# A nanobody against a Verruc_Plancto-restricted protein

The surface this nanobody covers combines helices, a short connecting loop and a proline- and lysine-rich tail. It belongs to a Verruc_Plancto-restricted protein from Verrucomicrobiota. Every structure and outcome here is computed, and none is measured.

Target sequence: MQKIGFAEALESIVASDTRYQREAYIFLRDALDYTTKQQKKAKGTTVRHVSGPELLDGVRHYALKEFGPMVLTVFDNWGIRSTEDIGHMVFNLINAGIFGKTDEDSIEDFKNIYDFREAFVKPFAPEKKVEAPKHLPAPKTV

Starting nanobody: EVQLVESGGGVVQPGGSLRLSCAASGFPVNSRPMYWYRQAAGIERELIASIFREGTTLYVDSVKGRFTISRDNSENTMYLQMNSLRAEDTGLYYCTALPEDSFEISEDGALYWGQGTLVTVSS

Structure prediction before any mutation:
């Protein structure tokens, strides 16, 4: 059986699993590429396998790089609400032949790895360096 | 050195329109994600609109369809067009930008901030 392309695989996936948007899978592929590149820089050689936790760490950094304080809003629009959701998407791509799998890969590797609020909201929470105004400036007269 | 200067705030009646400007210096406005925040009196700042590096925009539900974020690369300026203004839109509006290549997000904040421009919607 011929290997299908990424775009064709995505059409099949989103037709059978409606939880996650097409754009979310494209993001996940790009996050894996980002993770691989960052590990190559750190180790000086090509990394052959990226574990679930390693991918999740790469997803965290890549999402912050691409979306900043909007990560949680973007992920919510895509149907991603936890690290387990990323795991479901990974296994959808594995089952479609897009991602490789080892016998050690498990959805349990993606459950409760980090909290999305701590990862994507708390770093941008305002500090009290600018207080809310106590009164409004005088209105401009007409 | 990065600087962001907002302008265009003022007093407007409900249903009115304003256009806010954010003049940027130290970086091209299309080189990194940029955002508008607003802050009502006594409330934490709220992110309301974003424009990403490639030009995609995203809005919170409370302003979607009424506010439009855009940028003009020749003037190095980001804009917020605000239509159908409501009393709850009253507040200080801040222009912000994501630092380039920094992923050290700390509790000190990860964004460059302007000083804010005041929008008052009153009947």
């Amino acid at each position: 059986m011929q290997k299908i392309g990424f775009a064709e695989a995505l059409e099949s996936i989103v037709a059978s699993d409606t939880r996650y948007q097409r754009e979310a899978y494209i993001f996940l592929r790009d996050a894996l590429d980002y993770t691989t590149k960052q590990q190559k820089k750190a180790k000086g050689t090509t990394v052959r396998h990226v574990s679930g936790p390693e991918l999740l760490d790469g997803v965290r950094h890549y999402a912050l790089k691409e979306f900043g304080p909007m990560v949680l809003t973007v992920f919510d629009n895509w149907g991603i609400r936890s690290t387990e959701d990323i795991g479901h998407m990974v296994f959808n791509l594995i089952n479609a032949g897009i991602f490789g799998k080892t016998d050690e890969d498990s959805i349990e590797d993606f459950k409760n790895i980090y909290d999305f609020r701590e990862a994507f909201v708390k770093p941008f929470a305002p500090e009290k360096k600018v207080e809310a105004p106590k009164h409004l400036p005088a209105p401009k007269t007409v | 050195e990065v600087q962001l200067v907002e302008s265009g705030g003022g007093v407007v009646q409900p249903g009115g329109s304003l256009r806010l400007s954010c003049a940027a210096s130290g970086f091209p406005v299309n080189s990194r994600p940029m955002y508008w925040y607003r802050q009502a009196a006594g409330i934490e700042r709220e992110l309301i609109a974003s424009i990403f590096r490639e030009g995609t925009t995203l809005y919170v539900d409370s302003v979607k369809g009424r506010f439009t974020i855009s940028r003009d690369n020749s003037e190095n300026t980001m804009y917020l067009q605000m239509n159908s203004l409501r009393a709850e839109d009253t507040g200080l509006y801040y222009c912000t930008a994501l630092p380039e290549d920094s992923f050290e997000i700390s509790e000190d904040g990860a964004l460059y901030w302007g000083q804010g421009t005041l929008v008052t919607v009153s009947s």

Numbering runs sequentially along each chain, not by an antibody scheme. Each round compares one substitution with the parent sequence, meaning the best variant so far.

## Aromatic and aliphatic side chains of the CDRs

Round 1. The starting nanobody has no reliably modelled pose, so its contacts are unknown. What does Y35V in CDR1 do?

Prediction: Predicted affinity falls. The pose remains uncertain, so contacts cannot explain the cost of losing the ring and hydroxyl.

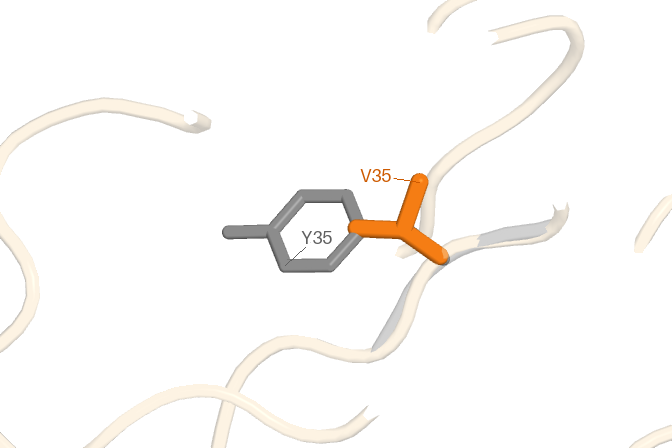
Y35V, with the old binder laid onto the new pose, the old side chain gray, the new one orange and no target residue (blue elsewhere) near enough to draw. Here and below, any dashes link polar atoms that lie close in one sampled model; the text follows the consensus of the predictions, so the two can differ.

Round 2. F52 in CDR2 also has no assignable partners. How does F52L fare?

Prediction: The substitution is predicted to be damaging. Leucine is still nonpolar, so ring shape or size may matter, but there is no dependable pose to check.

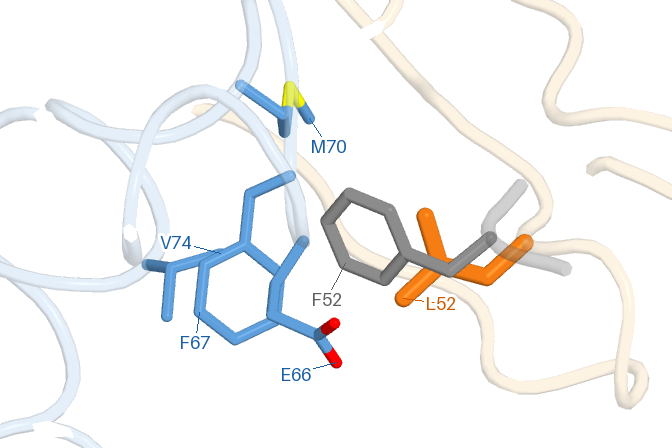
F52L with target E66, F67, M70 and V74.

Round 3. With the contacts of binder Y35 still unknown, what follows from the larger ring of Y35W?

Prediction: Computed affinity drops, and the pose stays unresolved. A smaller and a larger residue both trail tyrosine, which suggests a specific fit.

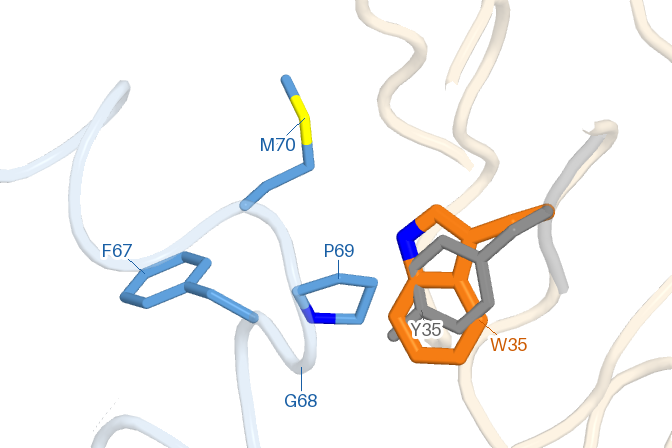
Y35W with target F67, G68, P69 and M70.

Round 4. L111V shortens a CDR3 side chain whose partners are undetermined. What is the effect?

Prediction: Predicted affinity falls. Lost reach is a possible cause, though no trustworthy pose supports it.

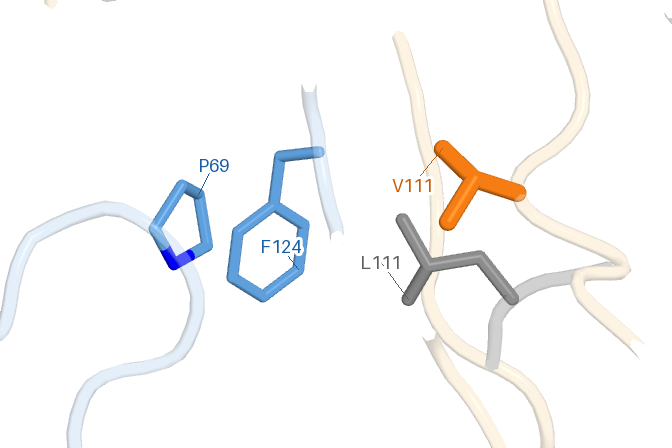
L111V with target P69 and F124.

## The CDR3 loop

Round 5. S102V exchanges a small polar residue, with no established contacts, for a branched nonpolar one. What happens?

Prediction: Predicted affinity rises sharply, and S102V enters the parent sequence. The complex now has a credible pose, with binder V102 resting against target L64. Valine probably covers this leucine without the cost of burying a hydroxyl.

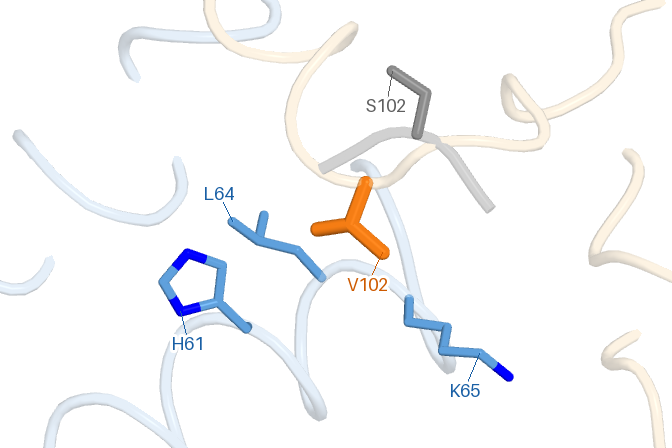
S102V with target H61, L64 and K65.

Round 6. Binder G109 grazes target P123, F124 and A125. How does G109F compare?

Prediction: It is predicted to be damaging. The ring packs against target L64, P123 and F124, but the pose moves. Binder V102 loses target L64, and binder Q39 loses target P133. The new packing seems to displace more useful contacts.

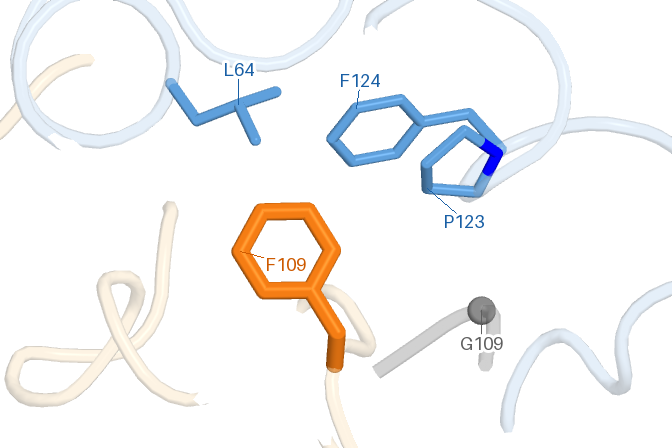
G109F with target L64, P123 and F124, the old binder overlaid on the new pose.

## Around target M70

Round 7. In the parent sequence carrying V102, binder Y35 hydrogen-bonds to the backbone of target F67 and lies against P69 and M70. What does Y35W do here?

Prediction: Modelled affinity falls steeply. Tryptophan contacts target F67, G68 and P69, but the hydrogen bond and the M70 packing are gone. Tyrosine probably suits this loop because it offers both a ring and a well-placed hydroxyl, a pairing that valine also lacks.

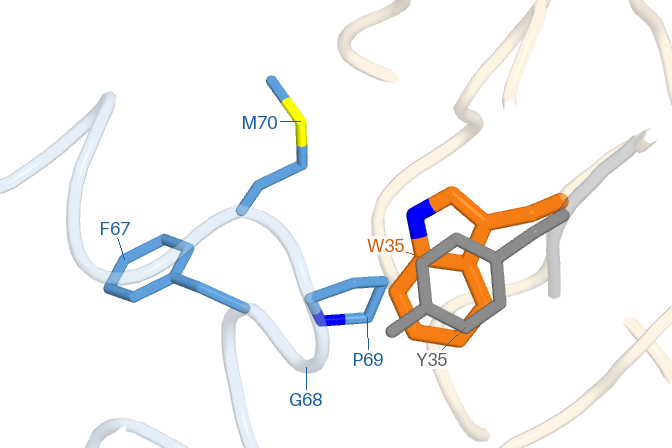
Y35W in the V102 background, with target F67, G68, P69 and M70.

Round 8. Binder S50 in CDR2 makes only glancing contact with target M70. What comes of adding a methyl group through S50T?

Prediction: The change is predicted to be severely damaging. The nanobody can no longer be placed reliably. Branching may crowd a tight spot, but there are no contacts to confirm this.

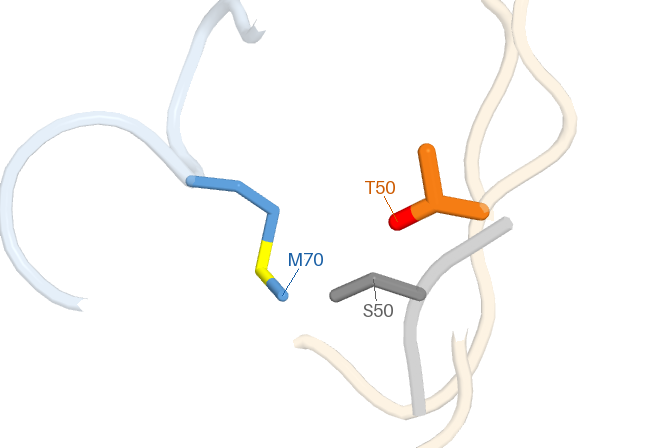
S50T with target M70.

## Around target L64 and P123

Round 9. Binder A110 in CDR3 brushes target P123. Which way does A110L move the design?

Prediction: Predicted affinity falls. Leucine packs against target P123 and F124, and its backbone hydrogen-bonds to that of P123. These added contacts do not explain the loss; the bulk may strain the loop.

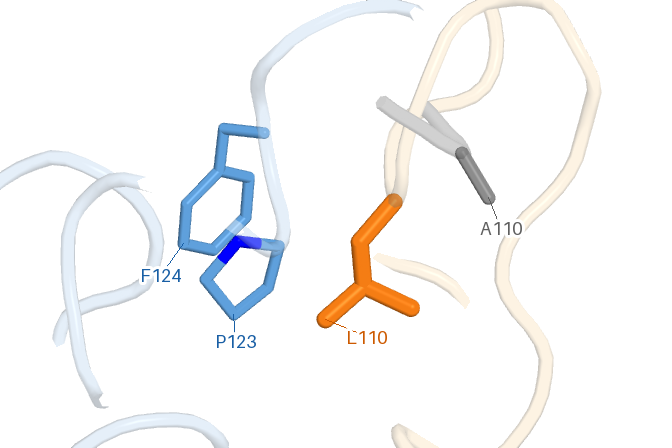
A110L with target P123 and F124.

Round 10. Binder V102 sits against target L64. What does V102W bring?

Prediction: A large fall in predicted affinity. Tryptophan still meets target L64, while binder Y35 loses its packing against target M70. Since serine also trails valine, the position appears to favor a compact nonpolar group, with excess bulk disturbing other parts of the interface.

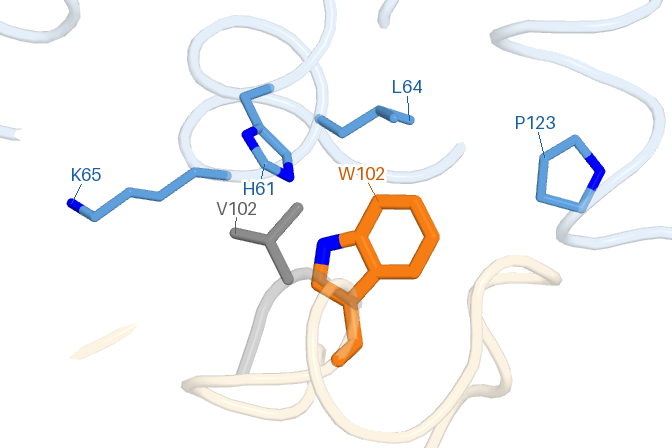
V102W with target H61, L64, K65 and P123.

## The charged pair K65 and E66 on the target

Round 11. Binder R53 in CDR2 forms a salt bridge with target E66 but lies near the positive target K65. How does the neutral ring of R53Y fare?

Prediction: The substitution is predicted to be damaging. Tyrosine only skims both residues, and binder Y35 loses target M70. Binder R45 gains packing against target P126, and binder E54 no longer sits near the like-charged target E66. The lost salt bridge and packing probably outweigh these gains.

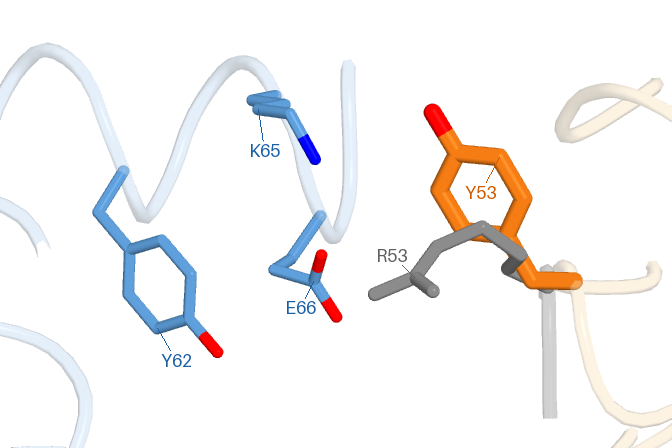
R53Y with target Y62, K65 and E66.

Round 12. Binder P33 in CDR1 lightly contacts target K65 and E66. What is the result of P33N?

Prediction: It is predicted to be tolerated, with little change, and the parent sequence keeps proline. Asparagine hydrogen-bonds to the backbone of target E66, and binder E54 is no longer close to that residue's charge. However, binder R53 loses its salt bridge and binder Y35 loses target M70, so gains and losses plausibly cancel.

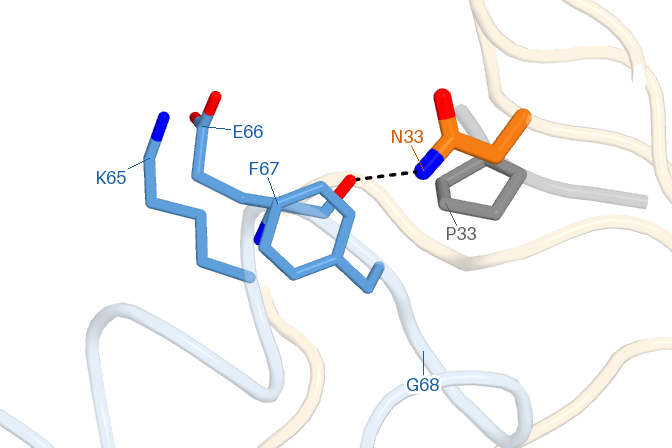
P33N with target K65, E66, F67 and G68.

## CDR3 along the target's helices and tail

Round 13. Binder S106 has no consistent contact with the target. What does S106L do?

Prediction: Predicted affinity rises, and S106L is carried forward. Leucine settles against target L64 as the pose shifts. Binder R53 moves away from the like charge of target K65, while binder Q39 and L98 lose their packing against target P133 and K65, respectively. Fuller nonpolar cover of L64 is a likely benefit, perhaps helped by reduced repulsion.

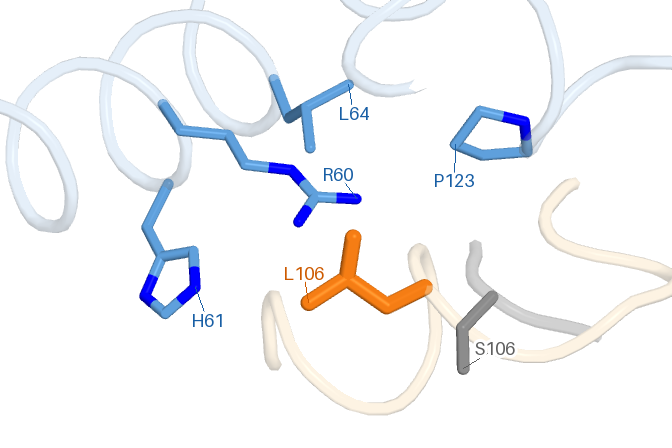
S106L with target R60, H61, L64 and P123.

Round 14. Binder A110 still only just reaches target P123. What happens when A110G removes its methyl group?

Prediction: The substitution is predicted to be advantageous and joins the parent sequence. Glycine merely grazes target P123 and F124, but the pose adjusts. Binder L98 and V102 now pack against target K65, and binder L106 against target P123. A smaller, more flexible residue may let its neighbors seat better, consistent with the cost of leucine here.

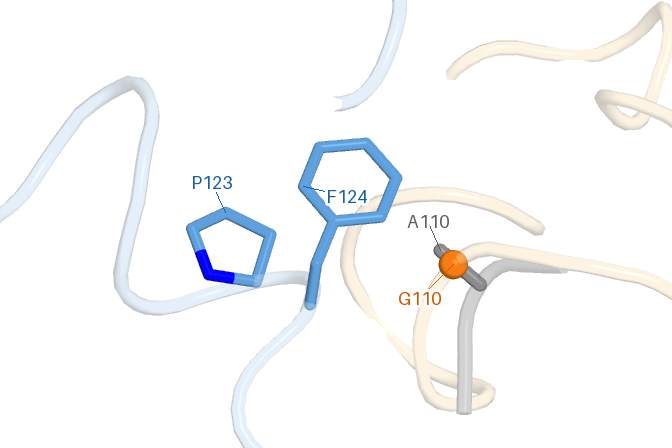
A110G with target P123 and F124, the old binder overlaid on the new pose.

Round 15. Binder D108 lies against target K134 and forms a salt bridge with it. What follows when D108N removes the charge?

Prediction: Predicted affinity is about level, and the parent sequence retains aspartate. The pose shifts, and asparagine holds no lasting target contact. The salt bridge may contribute little overall, as is common for ion pairs exposed to water.

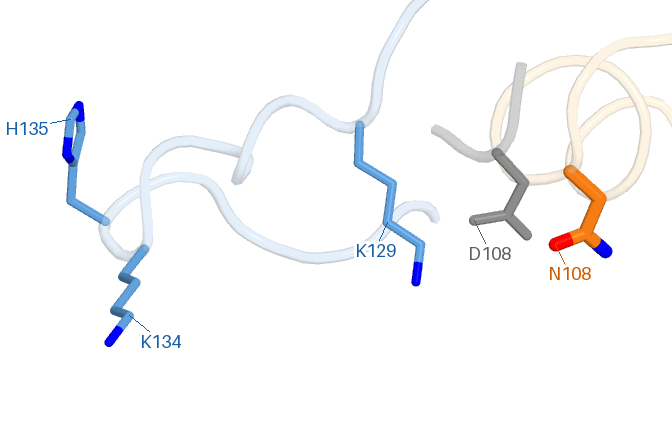
D108N with target K129, K134 and H135.

## The whole interface

The best variant of the series carries S102V, S106L and A110G. Its predicted affinity is far above that of the start, and its interface is modelled with moderate confidence.

Final nanobody: EVQLVESGGGVVQPGGSLRLSCAASGFPVNSRPMYWYRQAAGIERELIASIFREGTTLYVDSVKGRFTISRDNSENTMYLQMNSLRAEDTGLYYCTALPEDVFEILEDGGLYWGQGTLVTVSS

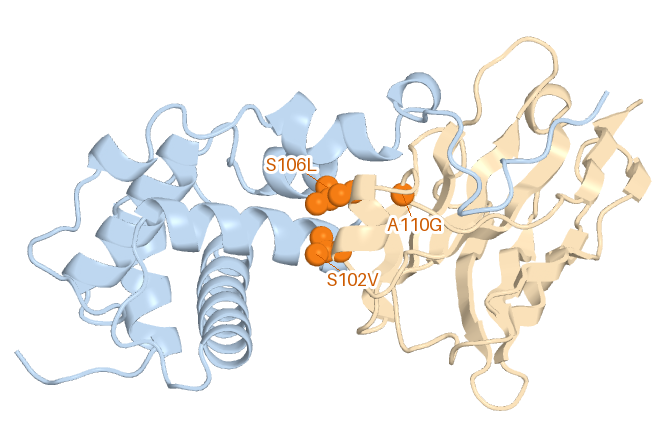
The final complex, with the target pale blue, the binder pale orange and the side chains that differ from the start as orange spheres.

The predictions favor aliphatic CDR3 side chains over the target patch formed by L64, K65, P123 and F124: a compact valine at binder position 102 and leucines at 106 and 111. Binder L98 and I105 also pack there, though neither is varied. Glycines at 109 and 110 appear to give these neighbors room.

Around target F67, P69 and M70, the preferred binder residues are tyrosine at 35, with its hydrogen bond to the target backbone, phenylalanine at 52 and a small serine at 50. Binder L47 and L58 add untested packing here, as do binder L92, Y94, Y112 and W113 along the target's tail. Arginine at binder position 53 is favored opposite target E66, whereas the charge at 108 seems dispensable.

The predictions argue against large rings at binder positions 102 and 109, leucine at 110, threonine at 50, and trading the rings at 35 and 52 for aliphatic groups. They favor added contact when it leaves room for the rest of the interface to fit.